Reading a nanobody interface on orotate phosphoribosyltransferase

The starting design is a nanobody that sits against a mostly helical surface of Streptococcus orotate phosphoribosyltransferase, holding on through its CDR2 and CDR3 loops. All structures and outcomes here are computed, and none has been measured in the laboratory.

Target sequence: MVKGQKMVVIEDLISTGGSVLEAVAAAEREGADVLGVVAIFTYELPKADANFEASGVRLETLSNYSELIKVAKVQGYIDADGLELLKKFKANQETWQD

Starting nanobody: QVKLEESGGGLVQAGGSLRLSCAASERLSDNYLIAWFRQAPGAEREFVAVINWGNGATYYADSVKGRFTISRDNAKVTVYLQMNNLKREDTAVYFCAVKELGGTVLEASEYLYWGQGTQVTVSS

Backbone model:
Amino acid sequence: MVKGQKMVVIEDLISTGGSVLEAVAAAEREGADVLGVVAIFTYELPKADANFEASGVRLETLSNYSELIKVAKVQGYIDADGLELLKKFKANQETWQD
Amino acid sequence: QVKLEESGGGLVQAGGSLRLSCAASERLSDNYLIAWFRQAPGAEREFVAVINWGNGATYYADSVKGRFTISRDNAKVTVYLQMNNLKREDTAVYFCAVKELGGTVLEASEYLYWGQGTQVTVSS
């Protein structure tokens, strides 16, 4: 274990954050000083906000759902109707799971 | 084993205030989260607010933001819920509960130890 070492946890995707926050808690129980989580992407779910805020764990991401759908519209992969549909899909957070 | 004892419940008129207390039987680990849940008759337990015992970080359900404040007193090993501008919808049995850090904070099933509950009744 990494007693006393400073760590950053790397993830690909953040949905609710439950799994990565369990990993952070496990590392901290073994003595690591976890500085935060860095991920490629976050869905920006309100449940994830709750989990990271309550845990006091910093989350940094390279991109997010809002930027993804914005770029997709600008580049022509979706139209304005598609953009609104994808915003509604994200808003249905009760179907999201880790 | 952590034993939790809630107090401070009672009958209050709408618009009024109450402060709930949750006293722990022993010193809490810095790795603990302490939350308030509530349960109205015929409903499932509903998340209200949570505080990180170690660093004081908090999170609130949308229905109580701006009206409720969770806080802690390390010396008394006690967590408080200050409830202002109470509404009839706030009527419920309020429970405090403890979990270790990790996982998710909104799900009652994640919480290990629970108090007995204290009744809050908001009248019109």

Numbering runs sequentially along each chain, not by an antibody scheme. In CDR3, the binder's Glu100 forms a salt bridge with target Arg29, and its Leu101 rests on target Ser55. The backbone of binder Gly103 hydrogen bonds to target Gly18 and Glu22, while binder Thr104, Val105 and Leu106 lie along the helix bearing target Ala50, Asn51 and Ala54. In CDR2, binder Asn52 hydrogen bonds to the backbone of target Ser55, and binder Tyr59 covers target Ala50, Glu53 and Ala54.

Each mutant is made from the best design so far and compared with it. Every swap is in the binder and is dropped unless said to be kept.

Q: What happens when glycine 103 goes to arginine in CDR3?

A: Predicted affinity decreases. The glycine lies close enough to bond through its backbone to target Gly18 and Glu22, whereas the mutant has no reliable pose. Such a close approach probably leaves little room for a long side chain.

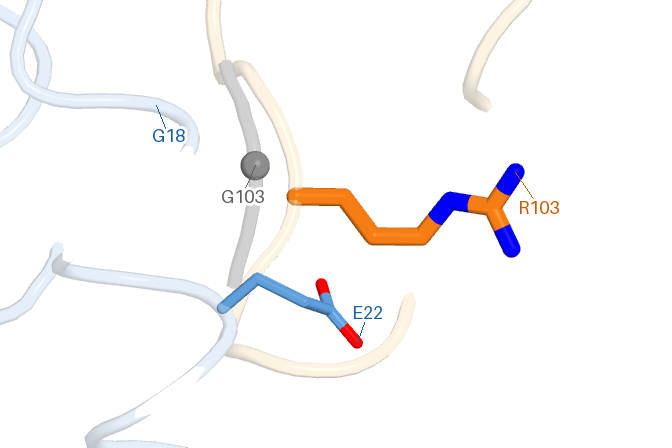
Glycine 103 to arginine, overlaid on the earlier pose near target Gly18 and Glu22, with the old side chain gray, the new one orange and target residues blue. Only one of the repeated predictions is pictured each time, with dashes for its possible hydrogen bonds; only those that persist from model to model count as bonds in the text.

Q: How does the design fare with asparagine 52 to leucine plus asparagine 55 to tyrosine, both in CDR2?

A: The pair decreases predicted affinity. Leucine cannot make the hydrogen bond from binder Asn52 to target Ser55, and tyrosine adds bulk where binder Asn55 only grazes target Ser55 and Gly56. With no trustworthy pose and two changes, neither can be singled out.

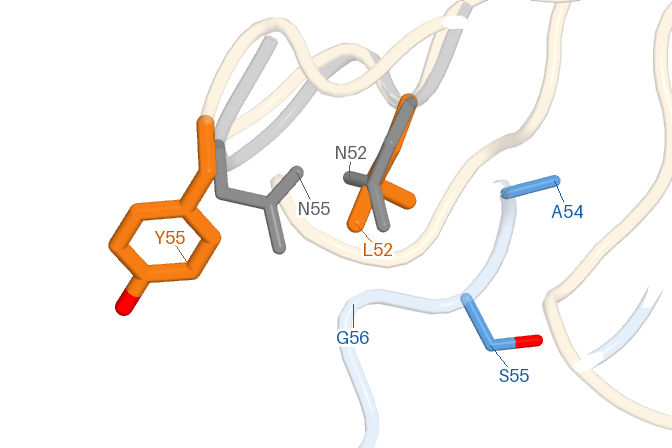
Asparagine 52 to leucine and asparagine 55 to tyrosine, overlaid on the earlier pose beside target Ala54, Ser55 and Gly56.

Q: What does asparagine 55 to arginine do?

A: Predicted affinity increases greatly. Where asparagine hardly meets the target, arginine forms a salt bridge with target Glu28 and lies against target Gly56. Its length and positive charge seem to bring an unused acid within reach. Binder Glu100 also gains packing on target Ala25 and Arg29, and binder Leu101 on target Leu21, though binder Thr104 eases off target Asn51. The swap is kept.

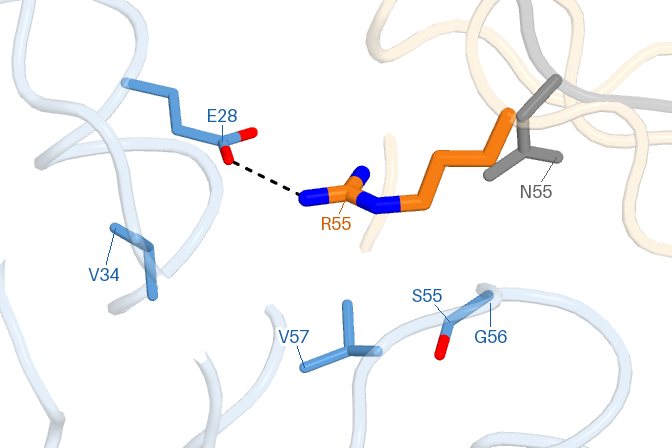
Asparagine 55 to arginine, with target Glu28, Val34, Ser55, Gly56 and Val57.

Q: What follows from leucine 101 to serine in CDR3?

A: A large decrease in predicted affinity follows. The leucine nestles against target Leu21, Val24 and Ser55, and without it the complex cannot be modelled with confidence. Small, polar serine presumably cannot cover this largely hydrophobic patch.

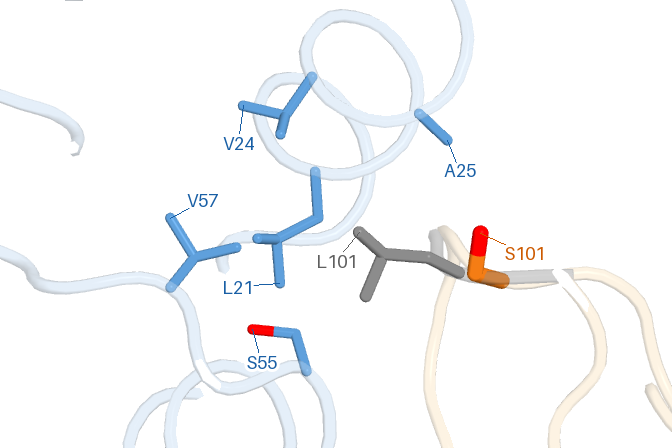
Leucine 101 to serine, with target Leu21, Val24, Ala25, Ser55 and Val57.

Q: Next door, what about glycine 102 to lysine?

A: Predicted affinity decreases sharply. The glycine only skims target Gly18, Leu21 and Glu22, and the lysine mutant finds no dependable pose. Although the nearby acid could in principle pair with lysine, the loop may need glycine's small size or backbone freedom.

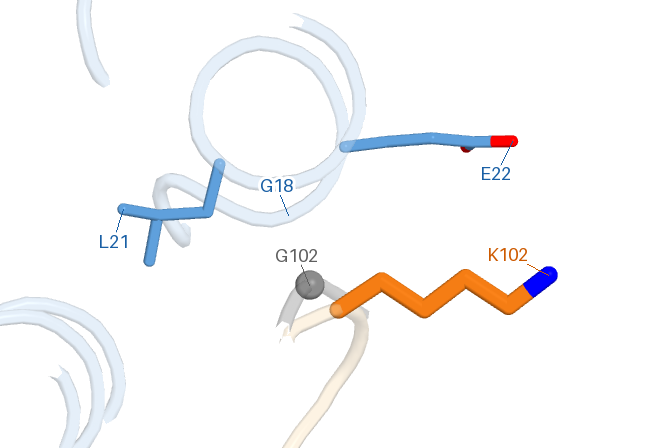
Glycine 102 to lysine, with target Gly18, Leu21 and Glu22.

Q: What is the effect of asparagine 52 to serine?

A: Predicted affinity is about unchanged. Serine still touches target Ser55 but loses the hydrogen bond to its backbone, which suggests that this bond contributes little.

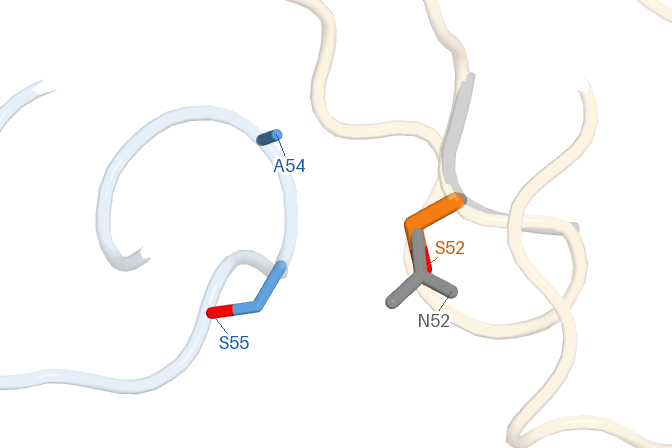
Asparagine 52 to serine, with target Ala54 and Ser55.

Q: And asparagine 52 to glutamine, together with threonine 104 to aspartate in CDR3?

A: Together they increase predicted affinity. Glutamine rests on target Ser55 without the old hydrogen bond. Threonine only brushes target Asn51, but aspartate lies against target Lys47 and forms a salt bridge with it. Binder Asn31 also gains a hydrogen bond to the backbone of target Ala25. The new charge pair is a plausible contributor, but neither swap is tested alone. Both are kept.

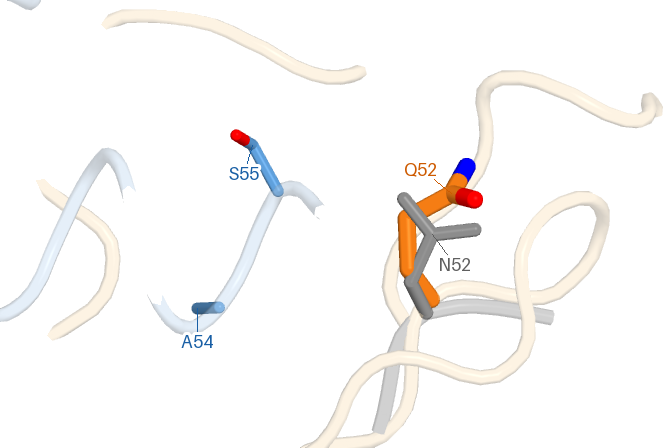
Asparagine 52 to glutamine, with target Ala54 and Ser55.

Q: In CDR1, what comes of asparagine 31 to tyrosine?

A: Predicted affinity increases. The hydrogen bond to target Ala25 gives way to a ring spread over target Ala25, Glu28 and Arg29, and this broad cover probably suits the helix face. Binder Arg55 adds a hydrogen bond to the backbone of target Val34 and packs against target Val57. Meanwhile, binder Glu100 loosens from target Ala25, and binder Leu101 from target Leu21 and Val24. The tyrosine is kept.

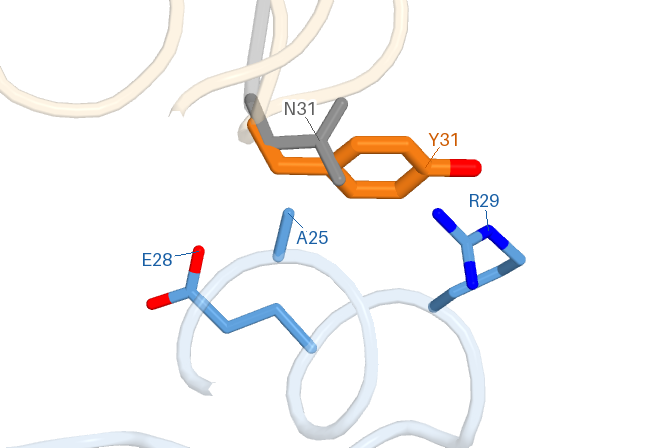
Asparagine 31 to tyrosine, with target Ala25, Glu28 and Arg29.

Q: How does alanine 57 to methionine in CDR2 turn out?

A: It decreases predicted affinity by a wide margin. The alanine sits lightly beside target Glu53 through Gly56. Methionine presses on target Gly56, and binder Leu101 gains target Ala25, but binder Tyr31 loses that alanine and binder Arg55 loses target Val57. The added bulk may nudge its neighbours out of place.

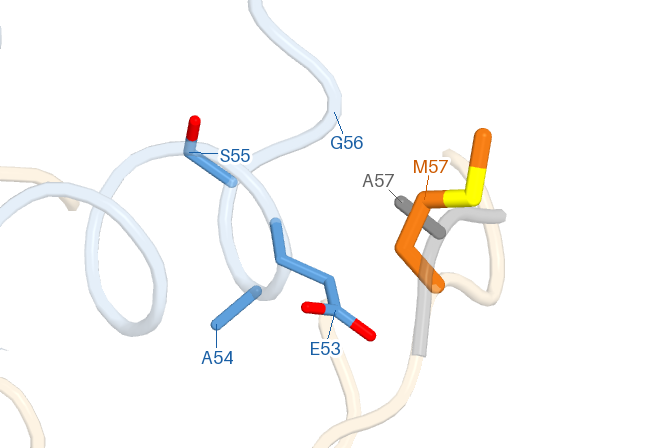
Alanine 57 to methionine, with target Glu53, Ala54, Ser55 and Gly56.

Q: What if glycine 103 to methionine is combined with valine 105 to isoleucine?

A: Predicted affinity decreases steeply. Methionine touches target Gly18, but the glycine's backbone bonds, by now to target Gly18 and Asn51, disappear. Isoleucine keeps valine's backbone bond to target Asn51 and its contact with target Ala54, while losing the packing on target Ala50 and Asn51. Crowding at 103 would fit the arginine mutant too, though either swap could be responsible.

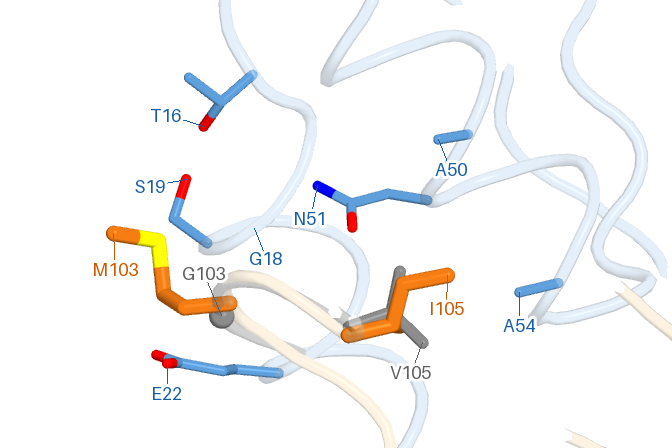
Glycine 103 to methionine and valine 105 to isoleucine, with target Gly18, Glu22, Ala50, Asn51 and Ala54 among the residues drawn.

Q: What results from alanine 57 to arginine with leucine 106 to isoleucine?

A: The result is a large decrease in predicted affinity. Like methionine, the arginine leans on target Gly56, and binder Arg55 again loses target Val57. Neither residue at binder position 106 holds a lasting contact. The repeat hints that long side chains fit poorly at 57, although the isoleucine may play a part.

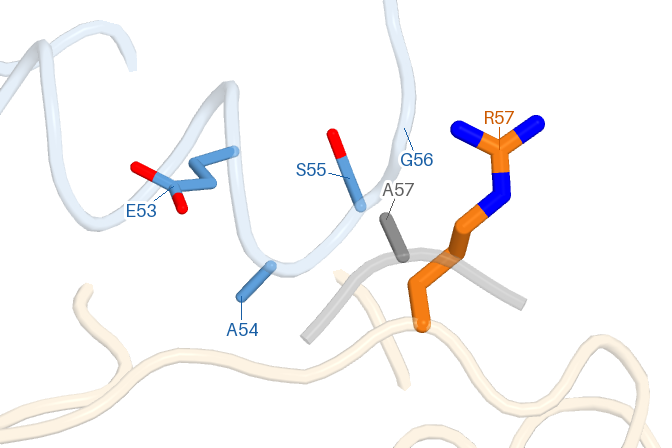
Alanine 57 to arginine, with target Glu53, Ala54, Ser55 and Gly56.

Q: What happens with leucine 101 to valine?

A: Predicted affinity decreases markedly. The shorter valine meets target Ala25 instead of target Ser55, and binder Tyr31 loses that alanine. Binder Arg55 trades its hold on target Val34 and Val57 for a bond to the backbone of target Gly56, and binder Leu106 picks up target Ala50. Being hydrophobic is apparently not enough at 101.

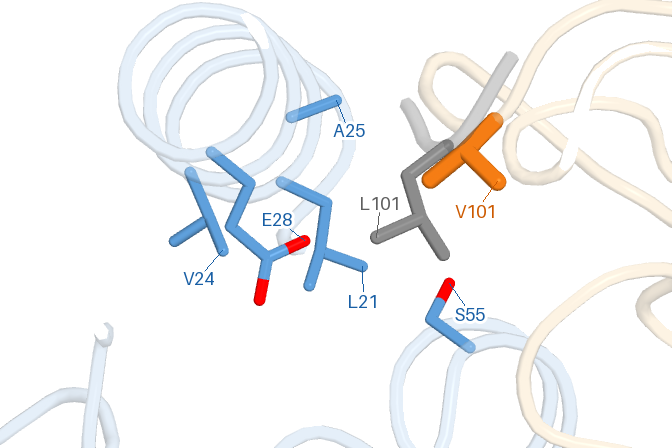
Leucine 101 to valine, with target Leu21, Val24, Ala25, Glu28 and Ser55.

Q: How about tyrosine 59 to lysine in CDR2, along with leucine 101 to asparagine?

A: This mutant's predicted affinity decreases greatly. Lysine retains the tyrosine's contacts with target Ala50, Glu53 and Ala54 and adds a salt bridge to that glutamate. Asparagine, however, gives up leucine's packing on target Ser55 and only grazes its surroundings. Binder Tyr31 loses target Ala25, while binder Val50 gains target Ala54. The other mutants at 101 make asparagine the likelier cause, but the lysine's own effect is unknown.

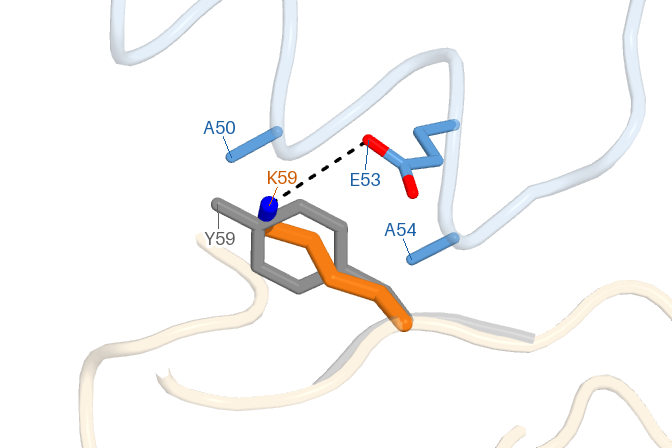
Tyrosine 59 to lysine, with target Ala50, Glu53 and Ala54.

Q: What does tyrosine 31 to aspartate do?

A: It brings a steep decrease in predicted affinity. Aspartate forms a salt bridge with target Arg29 but abandons the ring's cover of target Ala25, Glu28 and Arg29. Binder Arg55 lets go of target Val34 and Val57, as binder Leu101 and Leu106 gain target Ala25 and Ala50. The charge pair seems a poor exchange for the packing, and target Glu28 may repel the new acid.

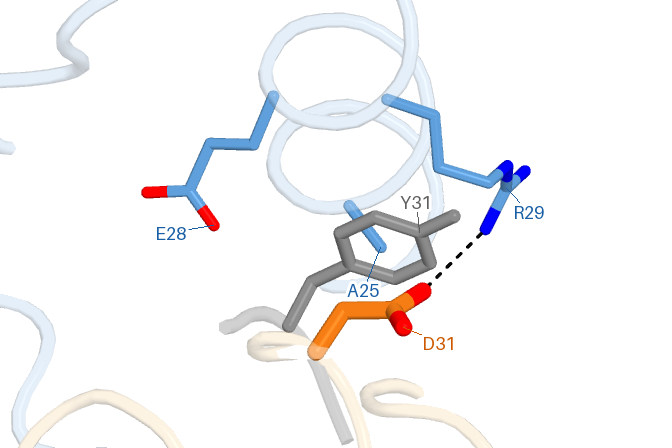
Tyrosine 31 to aspartate, with target Ala25, Glu28 and Arg29.

Q: Where does valine 105 to serine leave the design?

A: Predicted affinity stays roughly level. Serine loses valine's packing on target Ala50, Asn51 and Ala54, but preserves the backbone bond to that asparagine and adds another hydrogen bond to it. The polar contact may offset the lost packing.

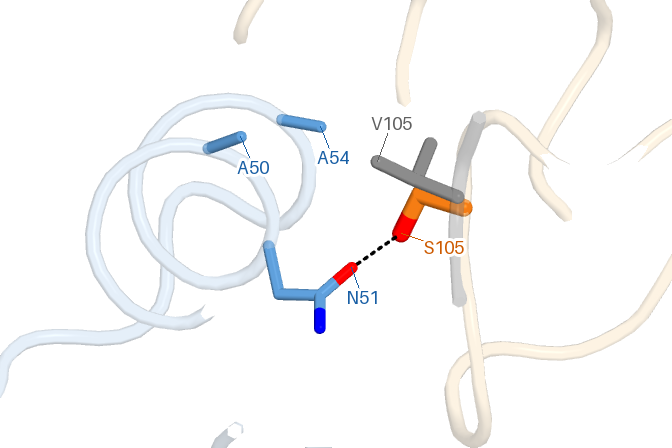
Valine 105 to serine, with target Ala50, Asn51 and Ala54.

Q: What comes of leucine 101 to phenylalanine?

A: Predicted affinity decreases heavily. The ring reaches beyond target Ser55 to target Val24, Ala25 and Val57, but binder Tyr31 loses that alanine and binder Arg55 loses target Val57. New contacts from binder Tyr31 to the backbone of target Glu28, and from binder Leu106 to target Ala50, do not appear to compensate. With smaller and larger residues both faring poorly, leucine's shape seems to matter.

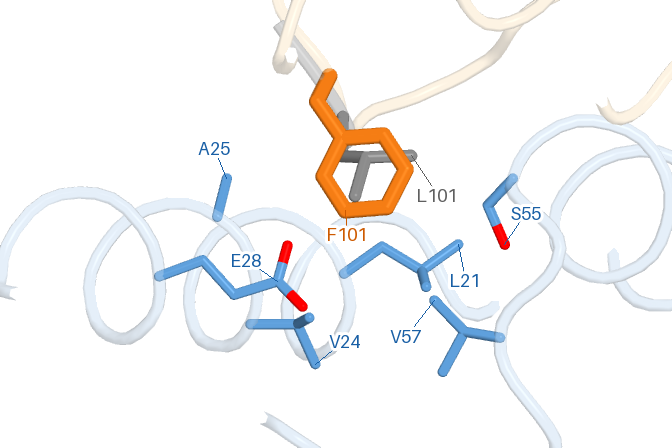
Leucine 101 to phenylalanine, with target Leu21, Val24, Ala25, Glu28, Ser55 and Val57.

Q: In CDR1, how does leucine 33 to phenylalanine fare?

A: Predicted affinity decreases a great deal. Leucine scarcely reaches target Ala54, whereas phenylalanine presses on target Ala54 and Ser55. Binder Arg55 loses target Val34 and Val57, and binder Tyr31 shifts from target Ala25 to a bond with the backbone of target Glu28. Binder Leu101 and Leu106 gain target Ala25 and Ala50. The ring may act as a wedge that unsettles the interface.

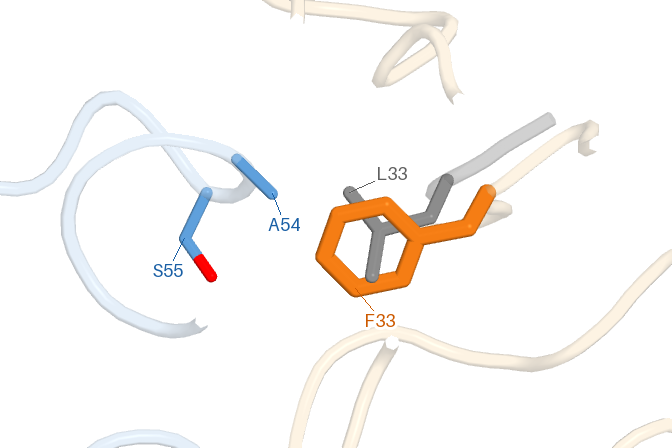
Leucine 33 to phenylalanine, with target Ala54 and Ser55.

Q: What is the effect of tyrosine 31 to proline?

A: The swap decreases predicted affinity. Proline still touches target Ala25 but does not reach target Glu28 or Arg29, although binder Leu101 regains target Leu21 and Val24. Keeping some packing without adding a charge may explain why it costs less than aspartate.

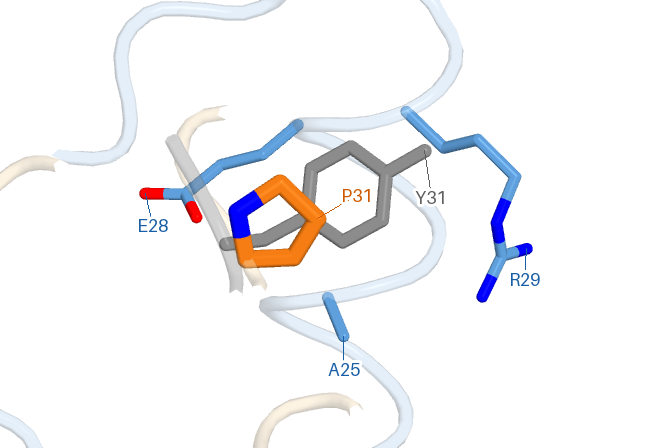
Tyrosine 31 to proline, with target Ala25, Glu28 and Arg29.

Q: What happens when glutamate 100 goes to tryptophan in CDR3?

A: There is a large decrease in predicted affinity. Tryptophan lies against target Arg29 but cannot replace the salt bridge. Binder Tyr31 cedes target Ala25 to binder Leu101, and binder Arg55 loses target Val34 and Val57. Both the missing charge and the extra bulk may contribute.

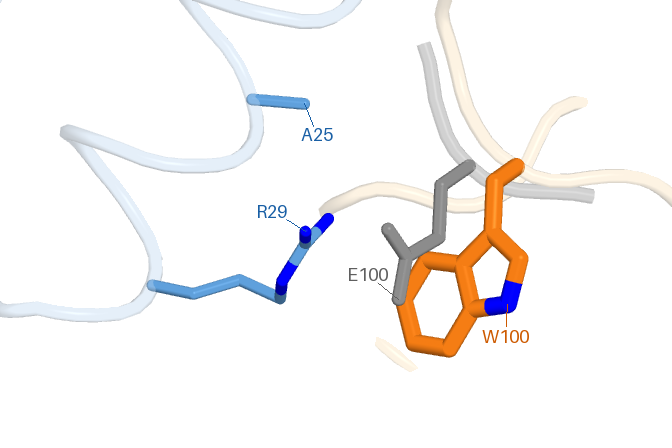
Glutamate 100 to tryptophan, with target Ala25 and Arg29.

The best design overall carries asparagine 31 to tyrosine, asparagine 52 to glutamine, asparagine 55 to arginine and threonine 104 to aspartate. Its interface is modelled with confidence, and its predicted affinity is far above that of the start.

Final nanobody: QVKLEESGGGLVQAGGSLRLSCAASERLSDYYLIAWFRQAPGAEREFVAVIQWGRGATYYADSVKGRFTISRDNAKVTVYLQMNNLKREDTAVYFCAVKELGGDVLEASEYLYWGQGTQVTVSS

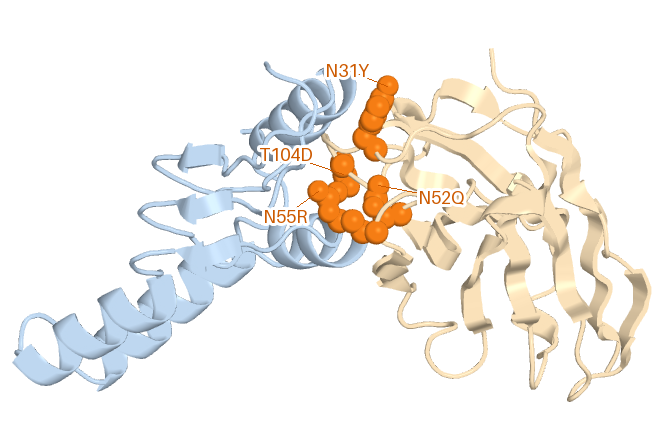
The final complex, with the target pale blue, the binder pale orange and the side chains that differ from the start as orange spheres.

For this target, the predictions favor a binder with complementary charges: Arg55 facing target Glu28, Glu100 facing target Arg29 and, less certainly, Asp104 facing target Lys47. They favor a broad ring at binder position 31 over target Ala25, Glu28 and Arg29, leucine at 101, and glycines at 102 and 103, where the loop runs close to the target. Binder Tyr59 covers target Ala50, Glu53 and Ala54, though it is never changed alone. Binder position 52 accepts several polar side chains, and 105 takes valine or serine, both bonding to target Asn51 through the backbone.

The predictions disfavor extra bulk at binder positions 33, 57, 102 and 103, an acid at 31, and every replacement tried at 100 and 101. A new contact is seldom expected to help if it pulls binder Tyr31 off target Ala25 or binder Arg55 off target Val34 and Val57.